Biochemist: The target is beta-hydroxyacyl-ACP dehydratase from Actinomycetes: MTLVDRVLEVVPGERIVAVKAVTGNEPWYARMPEDTPAEQLAYPPGLLIESWGQAAGILADLSHERPKGVLLLAGAADVEFHRPVLPGVLLKHRVRLVRFVRELVGFEGEILVDGEAVASIGQLTMAYRSDDVLRQSGPTGARSLPQESFADSRS

The starting minibinder is: GRRFSFFIEFDEDGRIYIPGPDNPEDYRLLKQFLQQLYDAFSESGDDSPRFRYIKRLLRFADSREINPEDFEVYREIFERFFSSRRR

Structure prediction before any mutation:
Amino acid sequence: MTLVDRVLEVVPGERIVAVKAVTGNEPWYARMPEDTPAEQLAYPPGLLIESWGQAAGILADLSHERPKGVLLLAGAADVEFHRPVLPGVLLKHRVRLVRFVRELVGFEGEILVDGEAVASIGQLTMAYRSDDVLRQSGPTGARSLPQESFADSRS
Amino acid sequence: GRRFSFFIEFDEDGRIYIPGPDNPEDYRLLKQFLQQLYDAFSESGDDSPRFRYIKRLLRFADSREINPEDFEVYREIFERFFSSRRR
């Protein structure tokens, strides 16, 4: 599910500016009844961060020779949401690359609507991980019983 | 707005830890964000590795297994990762 509509600027190794329109026909809103009250139409903070994180992923991919694997969220710090986002606005993601060491990459920045920040991200860390870790492929792990849950990783 | 922080660890066996935030409200927010992602990706018909990761994180967050010692270790690693950039 792609949550970046266009890249406005990219400086590899440094920064990206990208945009995403919030529309009433997106998957998030498609799950809602047509008569959903206006107070339930705020775009969810989880998707704001995901959209911003997808712009960060584009920056990471353009800033180094292709790292192996899928870029996954590994942590965040000092994330703040300033105001709700409603359908009909254009999100502007500003992402700055802070560090890229081995498989770990860190970012900071903001999400803007009409030049004003609606969210601030002090730190967001992602990690390149093998697709095999995410697929239950191979003879042992993927077909495991319910014990594939968090208990298995204790061993 | 409120500030929040969380960390996620991966091990070689594919186990994913979510060392809980210091307070229950941040933990509830993380679960809420993961649920929002799950709902949207599911509605879109996405079946990518990213969606599988979201599902695993949500399952792990629901386990409520939090080791305070693990949290402190991951926070320290996270802070050192960003601190070394400023040098």

Structural biologist: All the structures and binding effects here come from prediction, so they are plausible estimates rather than measurements.

Biochemist: The first mutant pairs F6→S, in the binder's first strand, with R85→T, in its tail. How does it fare?

Structural biologist: It is predicted to bind more weakly than the starting design, which remains the incumbent. Serine keeps the backbone hydrogen bond to target A76 but loses the ring's packing against L73, G75 and A76. Threonine gives up arginine's hydrogen bonding to the target backbone at L97 and V98. The binder also shifts, and either edit could be responsible.

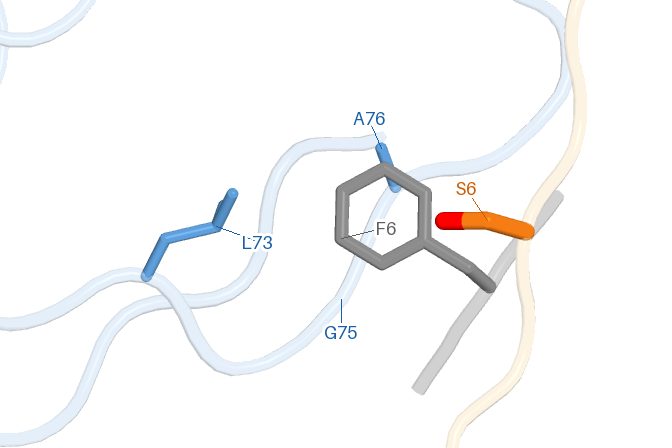
F6→S beside target L73, G75 and A76, with the old side chain gray, the new one orange and target residues blue. Here and below, any dashes link polar atoms that lie close in one sampled model; some don't hold up in repeat predictions, and the text doesn't count them.

Biochemist: What about F78→Y, in the binder's third helix?

Structural biologist: Predicted binding is about the same, so the incumbent stays. Phenylalanine rests on target G75 and T125, whereas tyrosine finds no lasting contact. In the shifted pose, binder F81 reaches T125, which may compensate.

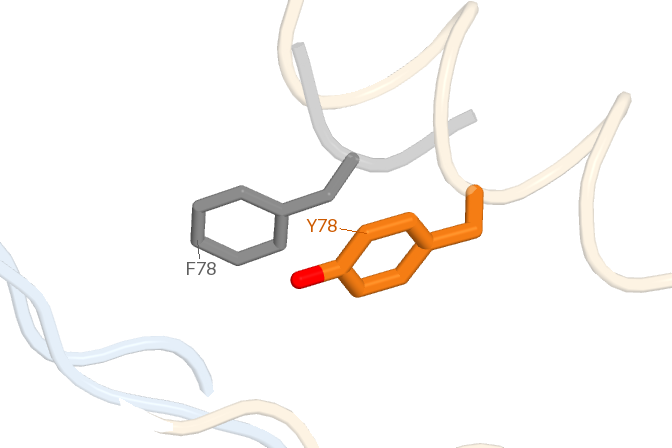
F78→Y, with the old binder overlaid on the new pose and no target residue near enough to draw.

Biochemist: And R56→H, in the second helix?

Structural biologist: The mutant is level with the incumbent by the score and is not kept. Arginine's hydrogen bond to the backbone of target V133 gives way to histidine lying against S137, suggesting that this bond is dispensable.

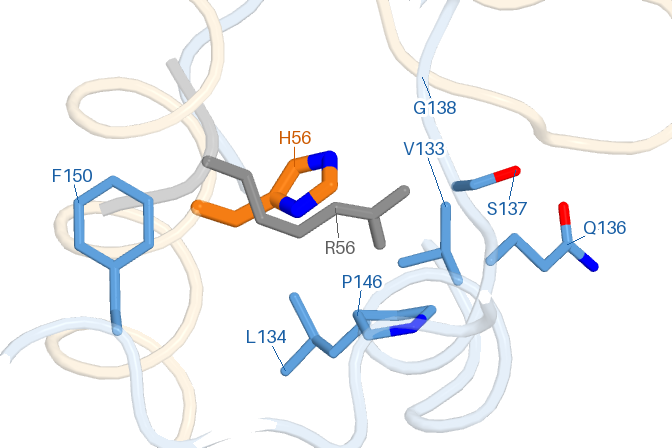
R56→H near target V133, L134, S137 and F150.

Biochemist: What does F33→A do in the first helix?

Structural biologist: It is predicted to diminish binding, so we keep F33. The ring covers target P45, G46 and F81, while alanine only grazes G46, and the pose moves. A methyl group is probably too small to cover this nonpolar patch.

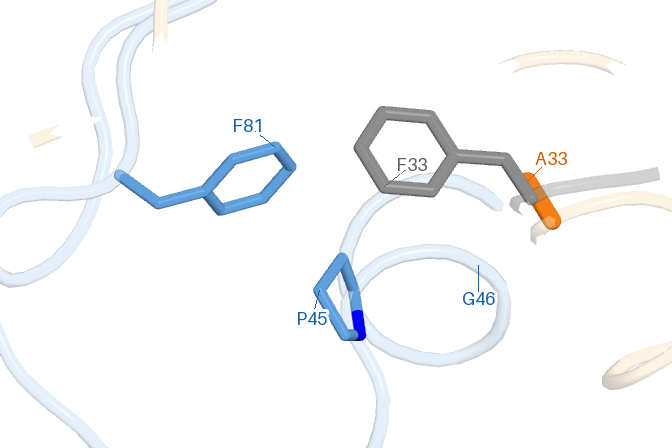
F33→A with target P45, G46 and F81.

Biochemist: Back in the first strand, how does S5→N compare?

Structural biologist: Predicted binding is essentially unchanged, as is the incumbent. Both small polar residues sit against target A77 and hydrogen-bond to the D78 backbone. Binder F4 loses its backbone bond to target V79 as the pose adjusts, without evident cost.

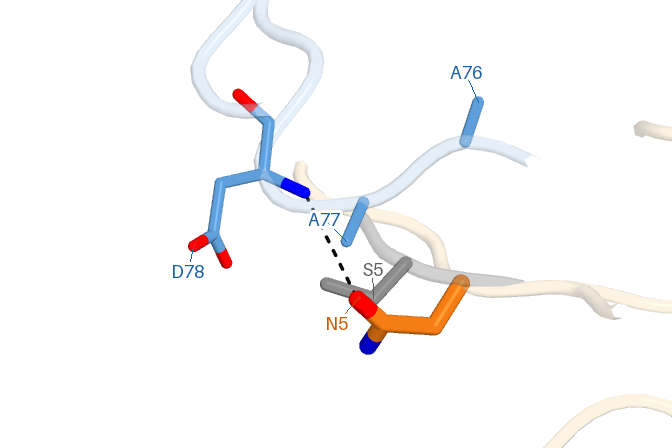
S5→N alongside target A76, A77 and D78.

Biochemist: Suppose we combine D39→E in the first helix with A61→E in the second?

Structural biologist: The pair is neither superior nor inferior by the score, and we leave it behind. Glutamate at 39 preserves aspartate's charge, along with its packing and salt bridge to target R31. Position 61 has no consistent target contact with either residue.

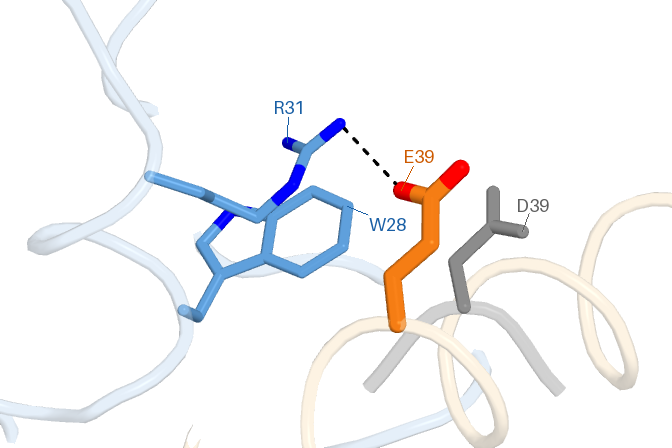
D39→E near target W28 and R31.

Biochemist: What happens with L37→A, in the first helix?

Structural biologist: This mutant is predicted to bind more weakly and is dropped. Leucine nestles against target G46, L47 and E50, but alanine scarcely reaches L47. The lost nonpolar bulk apparently outweighs a new salt bridge between binder R3 and target D78.

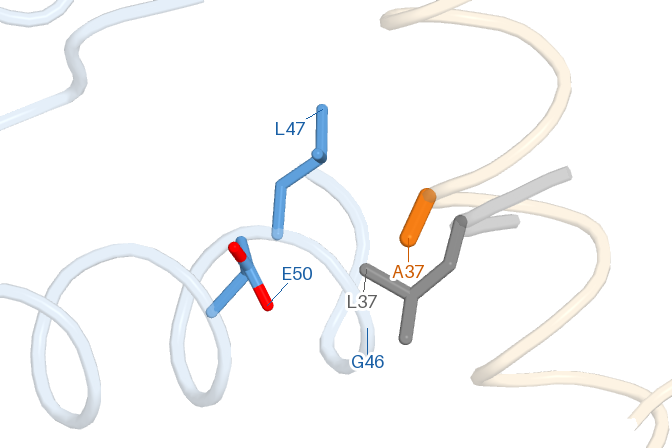
L37→A facing target G46, L47 and E50.

Biochemist: How about S44→F in the first helix together with R50→Y in the second?

Structural biologist: Together they are predicted to boost binding, and this mutant becomes the incumbent. Serine at 44 touches target M1 and P27; phenylalanine touches only M1, but offers it a larger hydrophobic face. Arginine at 50 forms a salt bridge with target E50 and hydrogen-bonds to the L71 backbone. Tyrosine instead hydrogen-bonds to E50 and packs against both E50 and L72, so it can serve a polar and a greasy neighbor at once. The pose shifts too, bringing binder I77 onto target F150. Neither edit can be credited separately.

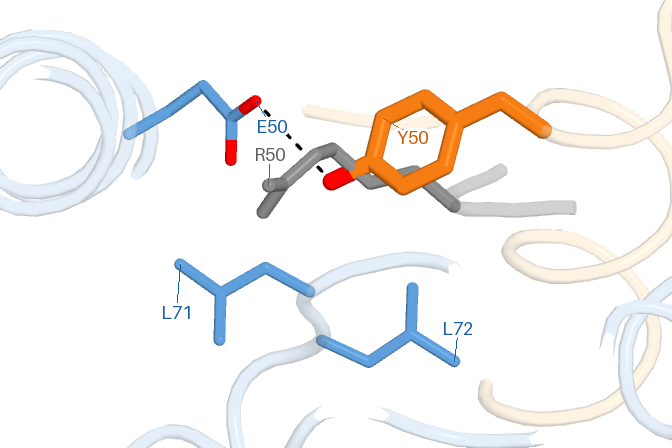
R50→Y with target E50, L71 and L72.

Biochemist: On that background, what does F82→M do in the third helix?

Structural biologist: It is predicted to diminish binding sharply, so F82 stays. The ring fits against target V98, G106, F107, Q123 and L124, of which methionine retains only Q123. As the binder moves, its F78 also leaves target G75. Methionine is hydrophobic, but its flexible chain is probably a poor substitute for a broad, rigid ring on these strands.

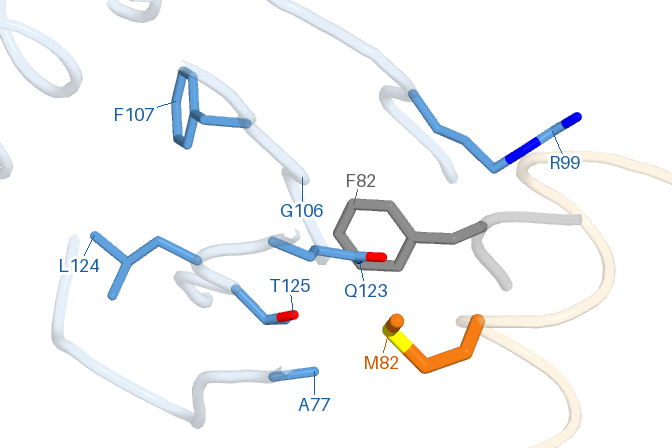
F82→M near target G106, F107, Q123 and L124.

Biochemist: And if F82→M comes with Y53→S, in the second helix?

Structural biologist: That mutant is far inferior by the score and is discarded. Tyrosine lies against target L72 and L134, which serine merely brushes, and M82 again holds only Q123. Uncovering those leucines looks unfavorable, but F82→M alone already carries a large penalty, so the cost of Y53→S is uncertain.

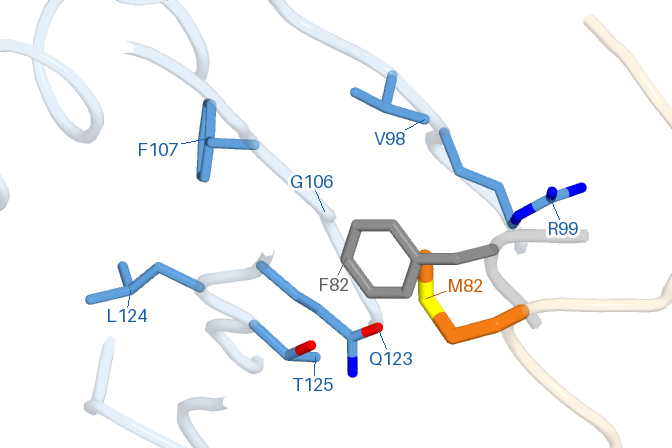
F82→M amid target V98, G106, F107, Q123 and L124.

Biochemist: What about Q36→S, in the first helix?

Structural biologist: It is predicted to bind much more weakly, and the incumbent stands. Glutamine leans on target P44 and hydrogen-bonds to the G46 backbone. Serine may be too short to make that bond, but the mutant's placement is too uncertain for its contacts to be read.

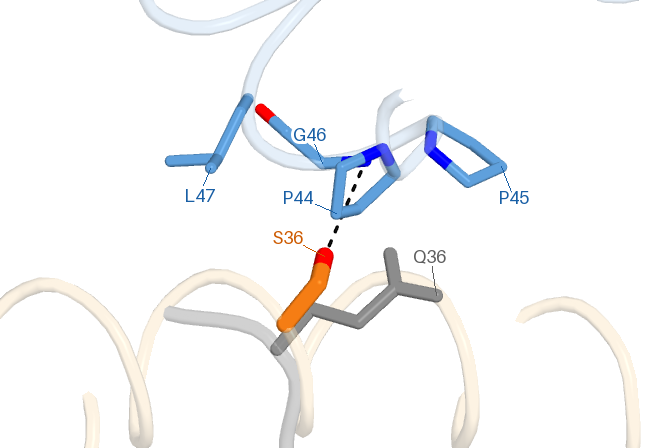
Q36→S beside target P44, P45, G46 and L47.

Biochemist: Returning to binder position 33, how does F33→I fare?

Structural biologist: It is superior by the score and takes over as the incumbent, carrying F44 and Y50 with it. Isoleucine keeps the packing on target P45 and G46 while losing target F81. Elsewhere, binder R86 gains a salt bridge to target E108. Given the alanine result, the site seems to need nonpolar bulk without needing a ring, although the local contacts do not explain why isoleucine beats phenylalanine.

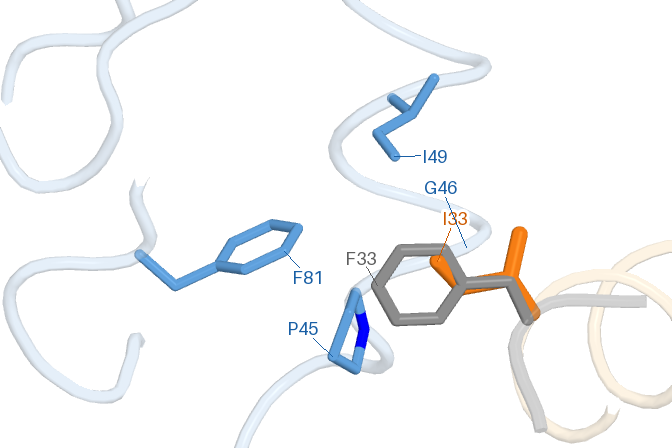
F33→I with target P45, G46, I49 and F81.

Biochemist: What if F78→Y and F82→M are now made together?

Structural biologist: Predicted binding is greatly diminished, so neither is adopted. In this incumbent, F78 spreads across target G75 to A77 and Q123 to T125, next to the F82 site. Neither replacement holds a stable contact, and binder F81 loses its backbone hydrogen bond to target R99. F78→Y alone was neutral in the starting design, so methionine may account for much of the loss, though F78 is more engaged here.

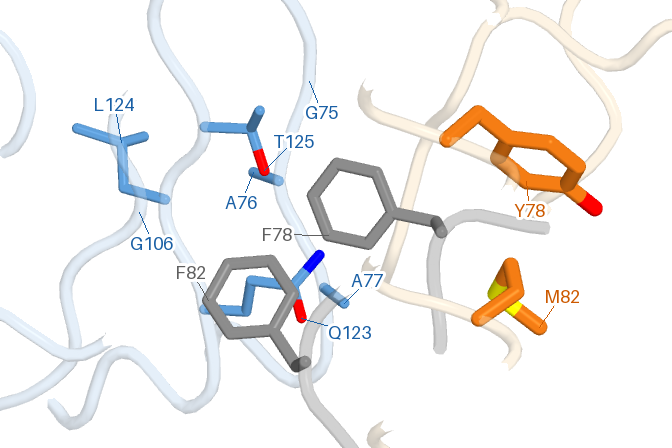
F78→Y and F82→M near target G75, A76, A77, G106, Q123, L124 and T125.

Biochemist: How does F4→I in the first strand do alongside S83→Y in the third helix?

Structural biologist: The mutant is predicted to bind far more weakly and is set aside. Isoleucine keeps the backbone hydrogen bonds to target D78 and V79 and adds packing on V79. Serine at 83 has no regular contact, and tyrosine just skims target Q123. These local changes do not explain the drop. The altered pose might, since binder F10 leaves target L72 and L134, and binder I33 leaves target P45.

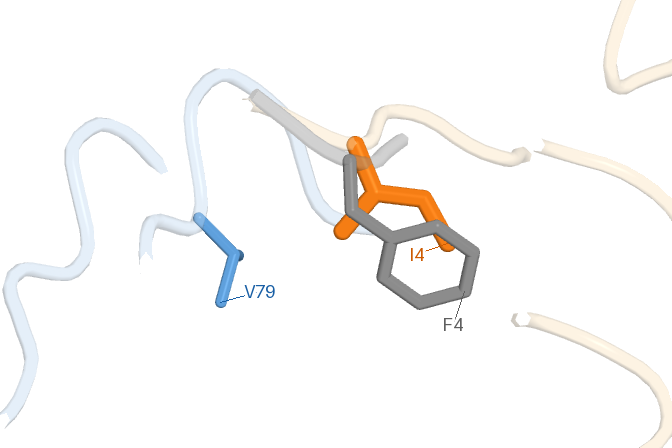
F4→I next to target V79.

Biochemist: And S5→T in the first strand, combined with F82→M?

Structural biologist: It is inferior by the score, leaving the incumbent in place. Threonine reproduces serine's contacts with target A77 and D78. Methionine this time keeps V98, G106, F107 and Q123 but misses L124, while binder F78 slips off target A76, A77 and L124. The better-seated methionine may be why the loss is smaller than in the other M82 mutants.

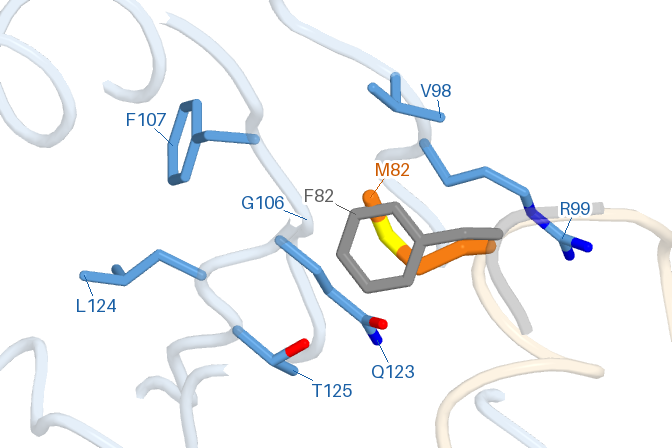
F82→M with target V98, R99, G106, F107, Q123, L124 and T125.

Biochemist: Which design comes out best overall?

Structural biologist: The one carrying F33→I, S44→F and R50→Y, which is predicted to bind much more tightly than the start, with a confidently modelled interface. Its sequence is: GRRFSFFIEFDEDGRIYIPGPDNPEDYRLLKQILQQLYDAFSEFGDDSPYFRYIKRLLRFADSREINPEDFEVYREIFERFFSSRRR

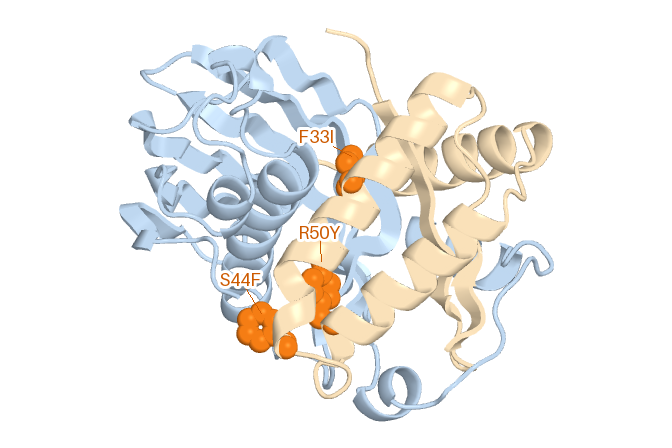
The final complex, with the target pale blue, the binder pale orange and side chains that differ from the start as orange spheres.

Biochemist: So what does this target want from a binder?

Structural biologist: The predictions favor a strand paired with the target backbone from A74 to V79, with helices packed around it. On that binder strand, F6 covers target L73 to A76, and position 5 accepts serine or asparagine.

In the binder's first helix, they favor isoleucine at 33 over target P45 and G46, glutamine at 36 to reach the G46 backbone, and leucine's bulk at 37. Phenylalanine at 44, against target M1, and tyrosine at 50, against target E50 and L72, are favored as a pair. In the third helix, the clearest preference is for phenylalanine at 82, against target V98, G106, F107, Q123 and L124. Binder Y53 and F78 also provide aromatic packing, though the evidence for needing them is less direct.

The predictions argue against alanine at binder 33 or 37, serine at 36 and methionine at 82, and against pairing F6→S with R85→T or F4→I with S83→Y. Polar swaps at 5, 39 and 56 appear to offer little, whereas shrinking a well-packed side chain is generally expected to weaken binding.